# Recognizing a loop and a helix on a Verrucomicrobiota methyltransferase domain

A surface that mixes charged, polar and greasy groups poses a problem of fit: a binder must cover the nonpolar parts while keeping its hydrogen-bonding groups within reach of their partners. Here the surface was a loop and a neighbouring helix on a methyltransferase domain family protein from Verrucomicrobiota, and the binder was a nanobody. All structures and changes in binding described here were predicted by computation, not observed in an experiment.

Target sequence: MNRAYWDGVSKNYRGEVLSVYHHDHLHLVQNRIASAGKSQPAARAADLGCGVGHFTPALAKAFAHVDACDLSSNGVDATRQICSPFPNVTVHQLDLATDLVPFEPVDFALCVNVLIMPSLDERLRAWRAVTNQVASGGTLLLVVPSLESVQMELFRAVDAHIEDGQSCAEAQHHGHTQSATIKELQQGVHQLDGLPTKHYLRAELEDMLPAHEFDIQELLKIDYPAEPQASLAPSWDWLALAKRR

Starting nanobody: QVQLVESGGGVVQTGDSLMLSCTVSGHISSIPAVGWFRQTPRKQREFVAAISWESGNSIYGNSVKGRFTVSRDNAKNMVYLRMNSLKPEDTAVYFCAVLKQPGAPPFSPERYDYWGQGTQVTVSS

Modelled complex:
Amino acid sequence: MNRAYWDGVSKNYRGEVLSVYHHDHLHLVQNRIASAGKSQPAARAADLGCGVGHFTPALAKAFAHVDACDLSSNGVDATRQICSPFPNVTVHQLDLATDLVPFEPVDFALCVNVLIMPSLDERLRAWRAVTNQVASGGTLLLVVPSLESVQMELFRAVDAHIEDGQSCAEAQHHGHTQSATIKELQQGVHQLDGLPTKHYLRAELEDMLPAHEFDIQELLKIDYPAEPQASLAPSWDWLALAKRR
Amino acid sequence: QVQLVESGGGVVQTGDSLMLSCTVSGHISSIPAVGWFRQTPRKQREFVAAISWESGNSIYGNSVKGRFTVSRDNAKNMVYLRMNSLKPEDTAVYFCAVLKQPGAPPFSPERYDYWGQGTQVTVSS
């Protein structure tokens, strides 16, 4: 595997990693939305940090009502447009870290790539804001980037530079030329397409979810296998399905 | 600790305006939001309005939306409830309180602490 290939993977992966909807080829998220809705067709759902609304239609088909929210006005407008066929969707522009939430706790909450802000204080407030939207006995489907995955990618990059004939010091310098501070790295914050992003260890989720009174039902990888024409480097996100006690 | 004290209550006529104040003291930098509730005899506290301390975004109860405005002045440690187009149904004791947790839904009294003593508002026909 050569450097030009890895550079191509990183460029394509930027759009693909940020779009779980497009690259979850096993439909792990969508299948769990549908399954939860079948067991509770009268239940209310929330799409917390809905972005452009990729998953919101799946929630609207599965649940009696959906409250979708995002910070971005462009995301909210796109979500309203994609959800125009669905009369059971309300879309809100909200900053989950600071704003009051205008809807009651739901039976099922989806949260995909939201709890990733680099600021610890803002991220912890967002954790409380997200988990507080789930009613007692309700379910959270959480998707976050994997720290193990990005660490493996960085290690492979160093190996590639060694294979190209660089010294160990040169390879480490080129493989790890990241703009993140030491403090950010200690918190699992890495650049993803130029955006400082919190990445999670599996163990962090196993600590955080019970600390917010959630029992983990599933914790698994969303694998992004190499596409035949673009990438040979698999990566993954964490999917957690958890029930509020 | 945080302490809240309401003021500005009184007797007014239907159609009048009134402004209530909530003075906030203590460890103010740690509060997520301030909420206004009202209570009539034999009823539970009804949500009126809430405002985020940091962002200033506000949420209103359906019965007061469009007539009441909540605001804050972080420099003076004050939260205000301006009540316009008052009706006899607005007659109640008005309380302010602090939302316990960031991002909690603001509607239920059990999510609040540090309740003030209340101020009476009476709207005559």
């Amino acid at each position: 595997m050569n450097r030009a290939y890895w550079d191509g993977v990183s460029k394509n992966y930027r759009g693909e990693v940020l779009s779980v909807y497009h690259h979850d080829h096993l439909h792990l998220v969508q299948n769990r939305i549908a399954s939860a809705g079948k067991s509770q067709p009268a239940a209310r759902a929330a799409d917390l940090g809905c972005g452009v609304g990729h998953f919101t239609p799946a929630l609207a088909k599965a649940f009696a009502h959906v409250d979708a929210c995002d910070l971005s006005s462009n995301g909210v407008d796109a979500t309203r447009q994609i959800c125009s066929p669905f009369p059971n969707v309300t879309v809100h522009q909200l900053d989950l870290a600071t704003d009051l939430v205008p809807f009651e706790p739901v039976d099922f909450a989806l949260c995909v790539n939201v709890l990733i802000m680099p600021s610890l204080d803002e991220r912890l407030r967002a954790w409380r804001a997200v988990t507080n939207q789930v009613a007692s006995g309700g379910t959270l489907l959480l998707v976050v980037p994997s720290l193990e995955s990005v660490q493996m990618e960085l290690f492979r990059a160093v190996d590639a530079h060694i294979e190209d004939g660089q010294s160990c010091a040169e390879a480490q310098h080129h493989g790890h030329t990241q703009s993140a501070t030491i403090k950010e790295l200690q918190q699992g914050v890495h650049q993803l397409d130029g955006l400082p992003t919190k990445h999670y260890l599996r163990a962090e989720l196993e600590d955080m979810l019970p600390a917010h009174e959630f029992d983990i039902q599933e914790l698994l990888k969303i694998d992004y296998p190499a596409e035949p024409q673009a990438s040979l480097a698999p990566s993954w996100d964490w999917l957690a399905l958890a029930k509020r006690r | 600790q945080v302490q809240l004290v309401e003021s500005g209550g009184g007797v007014v006529q239907t159609g009048d305006s009134l402004m209530l104040s909530c003075t906030v003291s203590g460890h103010i930098s740690s509060i997520p939001a301030v909420g206004w509730f009202r209570q009539t005899p034999r009823k539970q506290r009804e949500f009126v309005a809430a405002i985020s301390w940091e962002s200033g975004n506000s949420i209103y109860g359906n019965s007061v939306k469009g007539r009441f405005t909540v605001s804050r002045d972080n420099a003076k440690n004050m939260v205000y409830l301006r009540m316009n187009s008052l009706k006899p149904e607005d007659t109640a004791v008005y309380f302010c309180a602090v939302l316990k947790q960031p991002g909690a839904p603001p509607f239920s009294p059990e999510r609040y602490d540090y309740w003030g003593q209340g101020t009476q508002v009476t709207v005559s026909s």

Residues are numbered sequentially along each chain, with no antibody numbering scheme. At the start, the nanobody's CDR2 lay along target T98 to P102. Its CDR3 reached both the continuation of that loop, up to target P105, and the helix bearing target R125, N132 and Q133. Each step made substitutions in the working design, the best nanobody so far, and was compared with it.

## 1. S55Y

S55Y was predicted to be affinity-reducing. In CDR2, the serine had hydrogen-bonded to target D99. Tyrosine instead lay against target T98 and R125, hydrogen-bonding to the latter. Binder N57 picked up D99, but the bonds from binder S52 and N57 to the target backbone were lost, as was binder E54's contact with T98. The ring probably displaced its neighbours, and it was not kept.

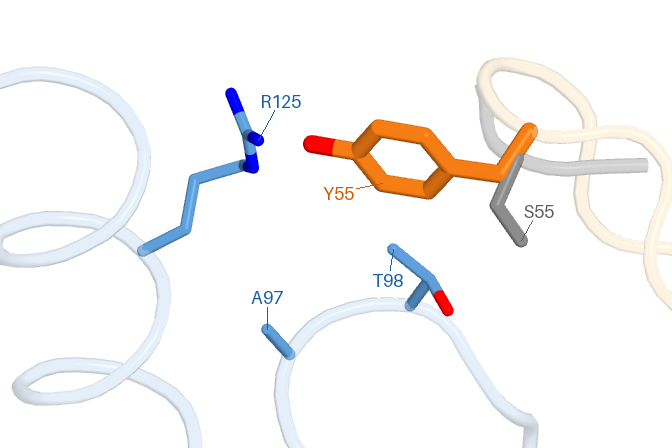
S55Y near target A97, T98 and R125, with the old binder laid onto the new pose (old side chain gray, new orange, target residues blue). These views use one predicted model apiece and draw its polar contacts as dashes; the text goes by what most predictions agree on, which may be fewer bonds.

## 2. P102F+G103D

Against the target, P102F+G103D made for a worse binder in the model. In CDR3, position 102 left target R125 for the stretch from target A97 to L100. The aspartate formed a salt bridge with target R128, and its backbone bonded to target N132, whereas the glycine's had bonded to Q133. Binder Q101 lost its bond to N132, and CDR2 lost some packing. The new charge pair apparently did not repay the rearrangement, and both substitutions were dropped.

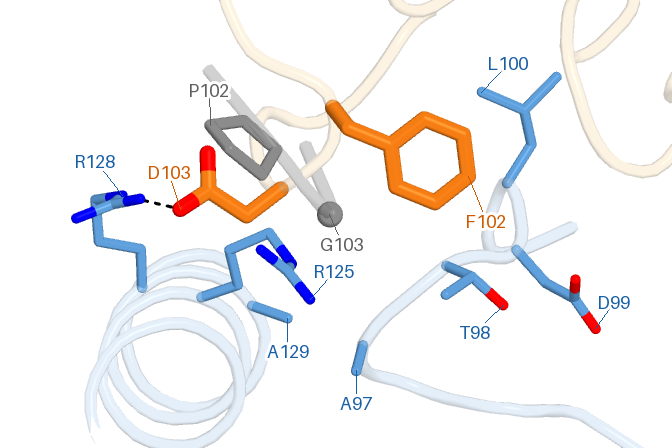
P102F+G103D beside target A97 to L100, R125, R128 and A129.

## 3. I59L+G103T

With I59L+G103T, predicted affinity hardly departed from that of the working design. Leucine in CDR2 kept the contacts with target L100 and P102 but not V101. Threonine preserved the backbone bond to target Q133, touched A129 and bonded to N132, while binder Q101 lost its own bond to N132. Gains and losses seemed to cancel, and the working design stood.

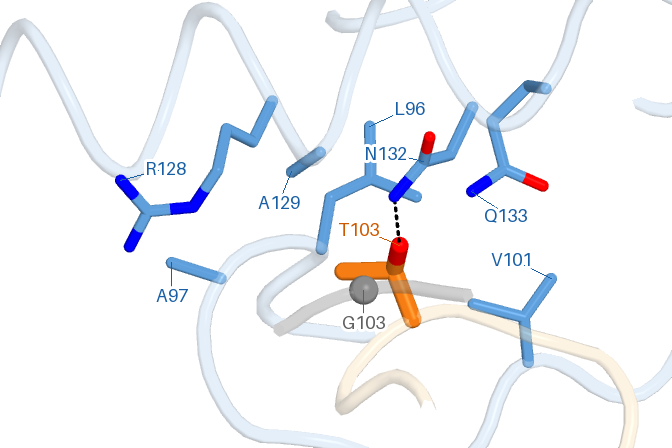
G103T among target L96, A97, V101, R128, A129, N132 and Q133.

## 4. P105N

P105N was computed to be roughly affinity-neutral. This CDR3 proline had rested on the target's own P105, and asparagine lay against target V101 and E104 instead. One packing arrangement appeared about as good as the other, so the proline stayed.

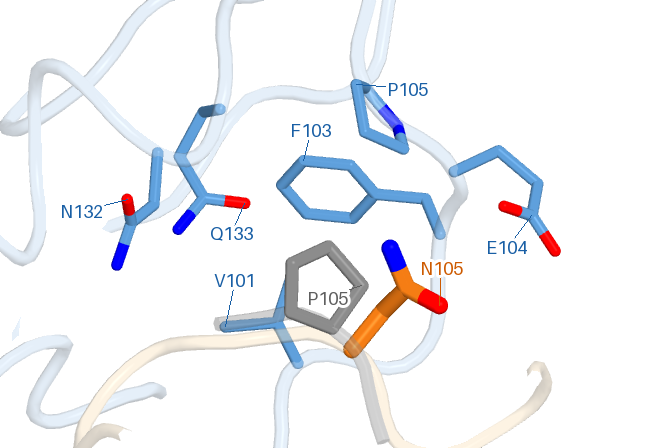
P105N near target V101, F103 to P105, N132 and Q133.

## 5. S52R+N57R

S52R+N57R made for a far worse predicted binder. The original CDR2 residues had hydrogen-bonded to the backbone of target T98 and L100, respectively. The variant could not be placed reliably, so its contacts were unknown. Two long cations may have been unable to fit where short side chains had reached the backbone, even with acidic target D99 nearby. The pair was discarded.

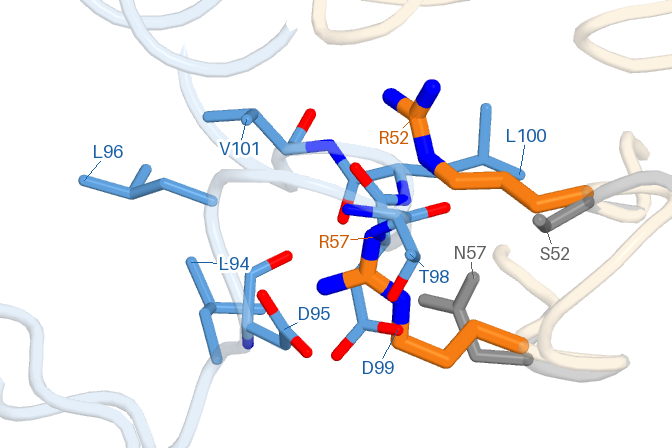
S52R+N57R laid onto the earlier design's pose, near target L94 to L96 and T98 to V101.

## 6. A50V

For A50V, predicted affinity declined steeply from the working design. The CDR2 alanine had only grazed target L100, and with valine the model found no dependable binding arrangement. The contacts did not explain so large a loss, though a branched side chain might have crowded the nanobody's own loops. Alanine was retained.

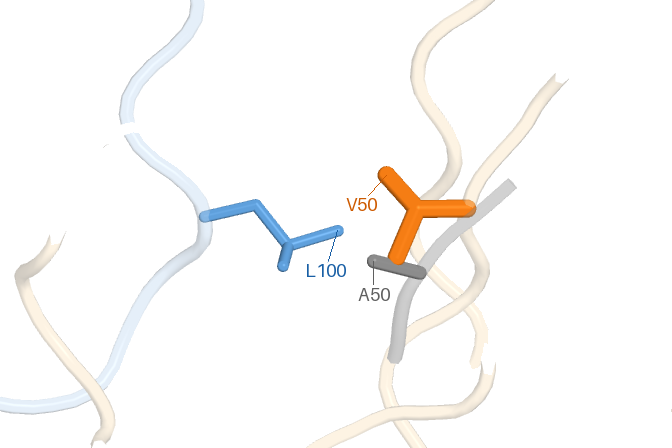
A50V beside target L100.

## 7. S58A

The prediction for S58A was essentially affinity-neutral. This CDR2 serine had brushed target L100, and alanine made no lasting contact. The hydroxyl seemed to contribute little, and the working design was unchanged.

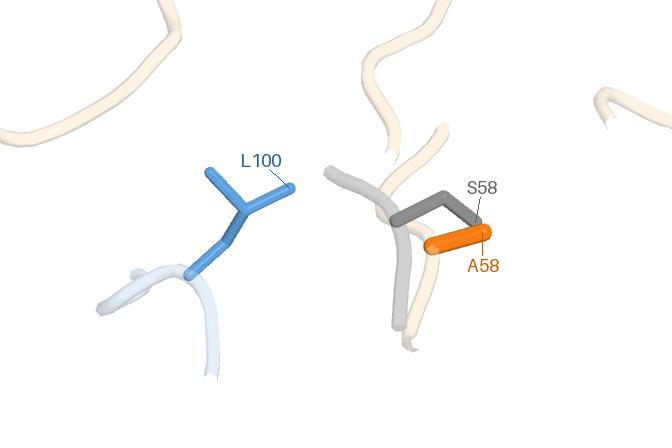
S58A beside target L100.

## 8. N57K+G103F

N57K+G103F gave a worse binder in the calculation. Lysine formed a salt bridge with target D99 and bonded to the backbone of target Q93, giving up the asparagine's bond to the L100 backbone. Phenylalanine kept the backbone bond to target Q133 and spread over L96, A97, R125, R128 and A129. The broader contact did not account for the decline, and neither substitution could be blamed alone. Both were set aside.

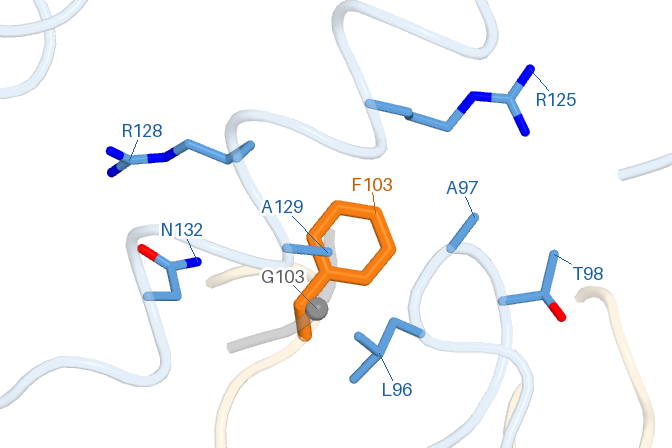
G103F among target L96, A97, T98, R125, R128, A129 and N132.

## 9. E54F

E54F improved on the working design in predicted affinity. The CDR2 glutamate had lain against target T98 without forming a salt bridge. Phenylalanine covered both T98 and target R125, and probably suited them because a ring can pack against a threonine methyl group and the flat face of an arginine. Binder P102 also gained contact with target R128 and a backbone bond to N132, although binder Q101 lost its bond there. E54F was carried forward.

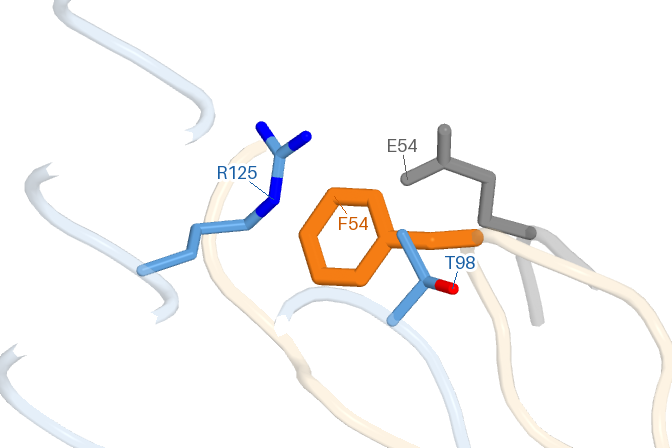
E54F beside target T98 and R125.

## 10. F54Y+S55H

F54Y+S55H was predicted to be strongly affinity-reducing. Tyrosine did not hold the phenylalanine's place on target T98 and R125. Histidine hydrogen-bonded to target T98 and, like the serine, to D99, but binder S52 lost its bond to the T98 backbone. Keeping a partner for D99 was evidently not enough, although the two substitutions' effects could not be separated. Neither was kept.

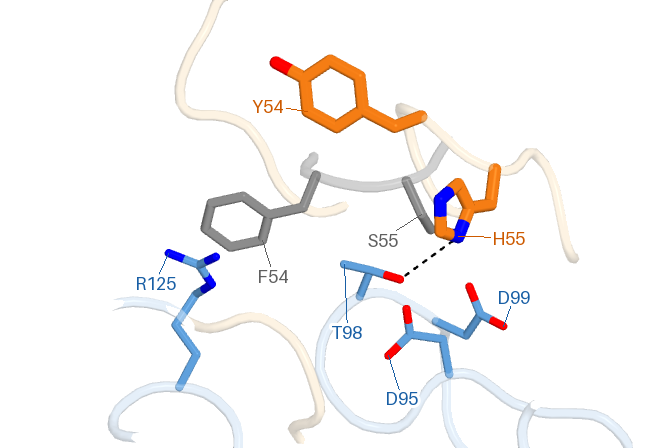
F54Y+S55H near target D95, T98, D99 and R125.

## 11. S52G+S55R

Against the target, S52G+S55R made for a much worse modelled binder. Glycine had no hydroxyl to bond to the target T98 backbone. Arginine turned the hydrogen bond with target D99 into a salt bridge but came close to the like charge of target R3. Binder F54 also lost its hold on T98 and R125. These costs probably outweighed the salt bridge, and the pair was rejected.

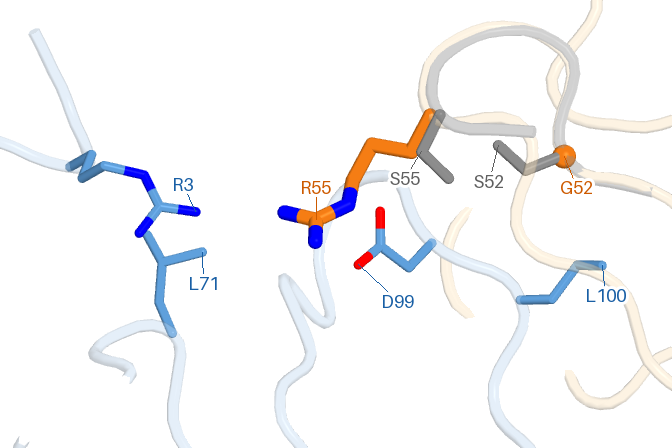
S52G+S55R near target R3, L71, D99 and L100, with the old binder laid onto the new pose.

## 12. S55V

With S55V, predicted affinity fell far below that of the working design. Valine could not hydrogen-bond to target D99 and only skimmed it and T98. Binder S52 lost its backbone partner, and binder F54 came away from target T98 and R125. The serine, which was retained, thus appeared to support the seating of its CDR2 neighbours.

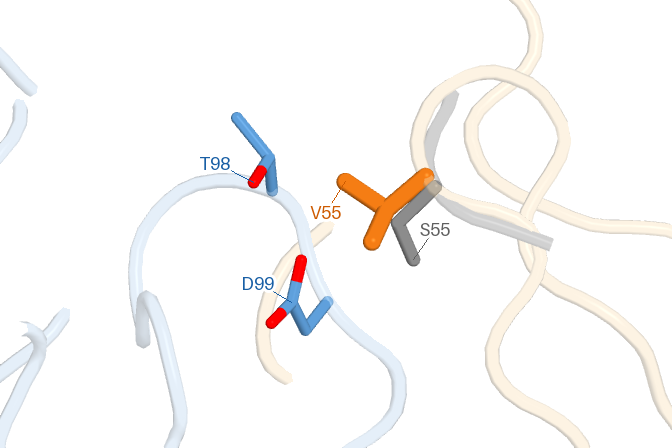
S55V near target T98 and D99, with the old binder laid onto the new pose.

## 13. A104L+R111T

A104L+R111T was computed to be affinity-enhancing. In CDR3, the alanine had scarcely reached target V101, whereas leucine packed against target N132. Threonine gave up the arginine's salt bridge with target E104 and made no stable contact. Binder Q101 regained its bond to N132, and binder P102 gained packing on target R125. A closer fit to the helix may have outweighed the lost charge pair. Both substitutions entered the working design, with their separate contributions unknown.

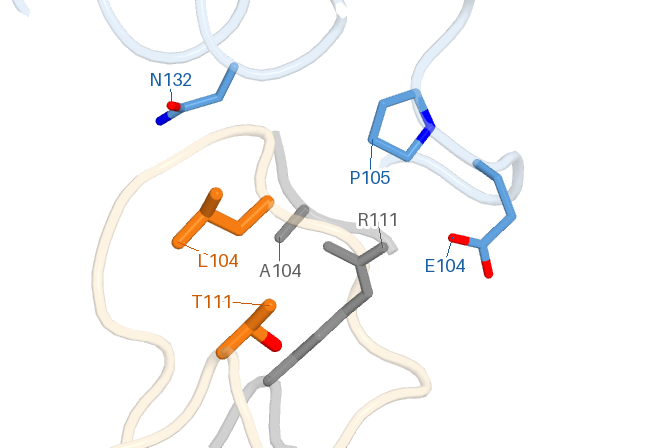
A104L+R111T near target E104, P105 and N132.

## 14. P32F+P102A

P32F+P102A made for a better predicted binder. In CDR1, the proline had made no persistent contact, but phenylalanine reached target T98, D99 and R125, adjoining binder F54's patch. Alanine at 102 gave up target R125 and R128 while keeping A129 and the backbone bond to N132. Binder S55 gained a bond to the T98 backbone, and packing on target L100 passed from binder A33 and A50 to N57 and P106. The smaller residue may have made room for the ring, though neither was tested alone. Both were carried forward.

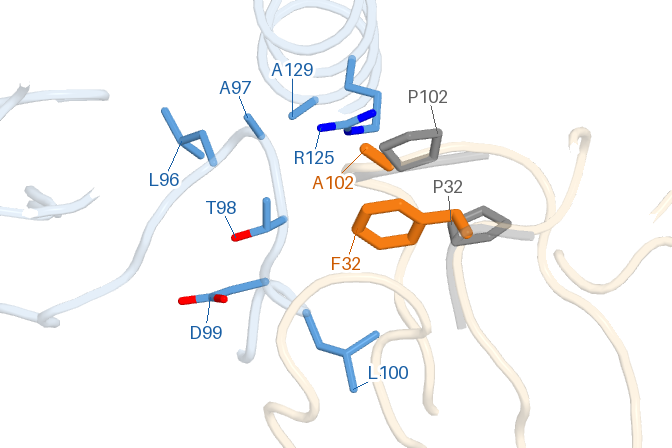
P32F+P102A among target L96 to L100, R125 and A129.

## 15. A50D+F107M

For A50D+F107M, predicted affinity declined from the working design. Aspartate pressed on target L100, which alanine had only just reached, and binder P106 lost its contact there. In CDR3, methionine failed to keep the phenylalanine's packing on target E104. A charge against leucine and the missing ring were both plausible costs, and the pair was dropped.

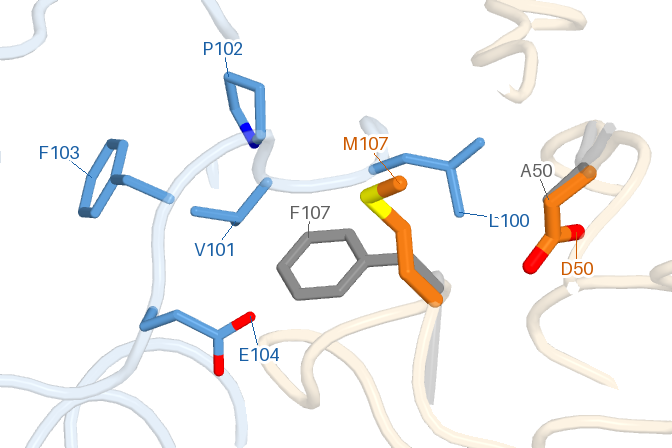
A50D+F107M near target L100 to E104.

## The resulting design

The best design overall was that of step 14, carrying P32F+E54F+P102A+A104L+R111T. It was predicted to bind far better than the starting nanobody, with a confidently modelled interface.

Final nanobody: QVQLVESGGGVVQTGDSLMLSCTVSGHISSIFAVGWFRQTPRKQREFVAAISWFSGNSIYGNSVKGRFTVSRDNAKNMVYLRMNSLKPEDTAVYFCAVLKQAGLPPFSPETYDYWGQGTQVTVSS

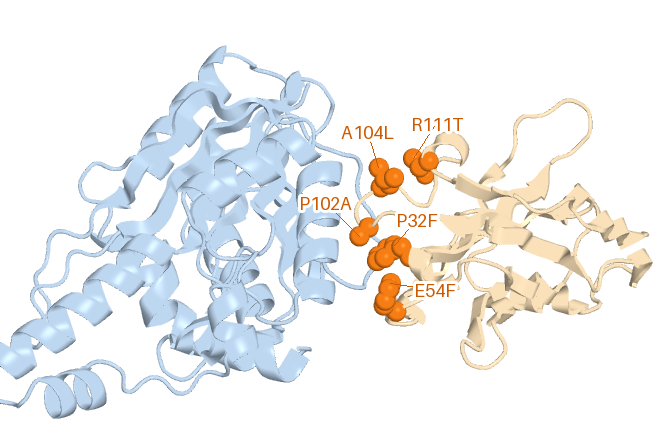
The whole final complex, with the target pale blue, the binder pale orange and the side chains that differ from the start as orange spheres.

## What the target favored

The predictions favored aromatic cover over target T98 and R125, supplied by binder F54 and F32, beside short polar side chains. Binder S52, S55 and N57 hydrogen-bonded to target D99 and the backbone of T98 and L100, and every variant that replaced one of them fared worse. Binder I59 and P106 gave nonpolar cover to target L100, while F107 lay on target E104.

At the helix, the favored arrangement had small binder residues, A102 and G103, bonding through their backbone to target N132 and Q133, with binder Q101 and L104 also engaging N132. Binder positions 58 and 105 tolerated the substitutions tried, as did 59 and 103 when changed together to leucine and threonine.

The predictions argued against enlarging binder position 50, placing bulkier residues at 55, or trading backbone hydrogen bonds for charge pairs. No variant that introduced a salt bridge improved predicted binding, and one that gave up a salt bridge did.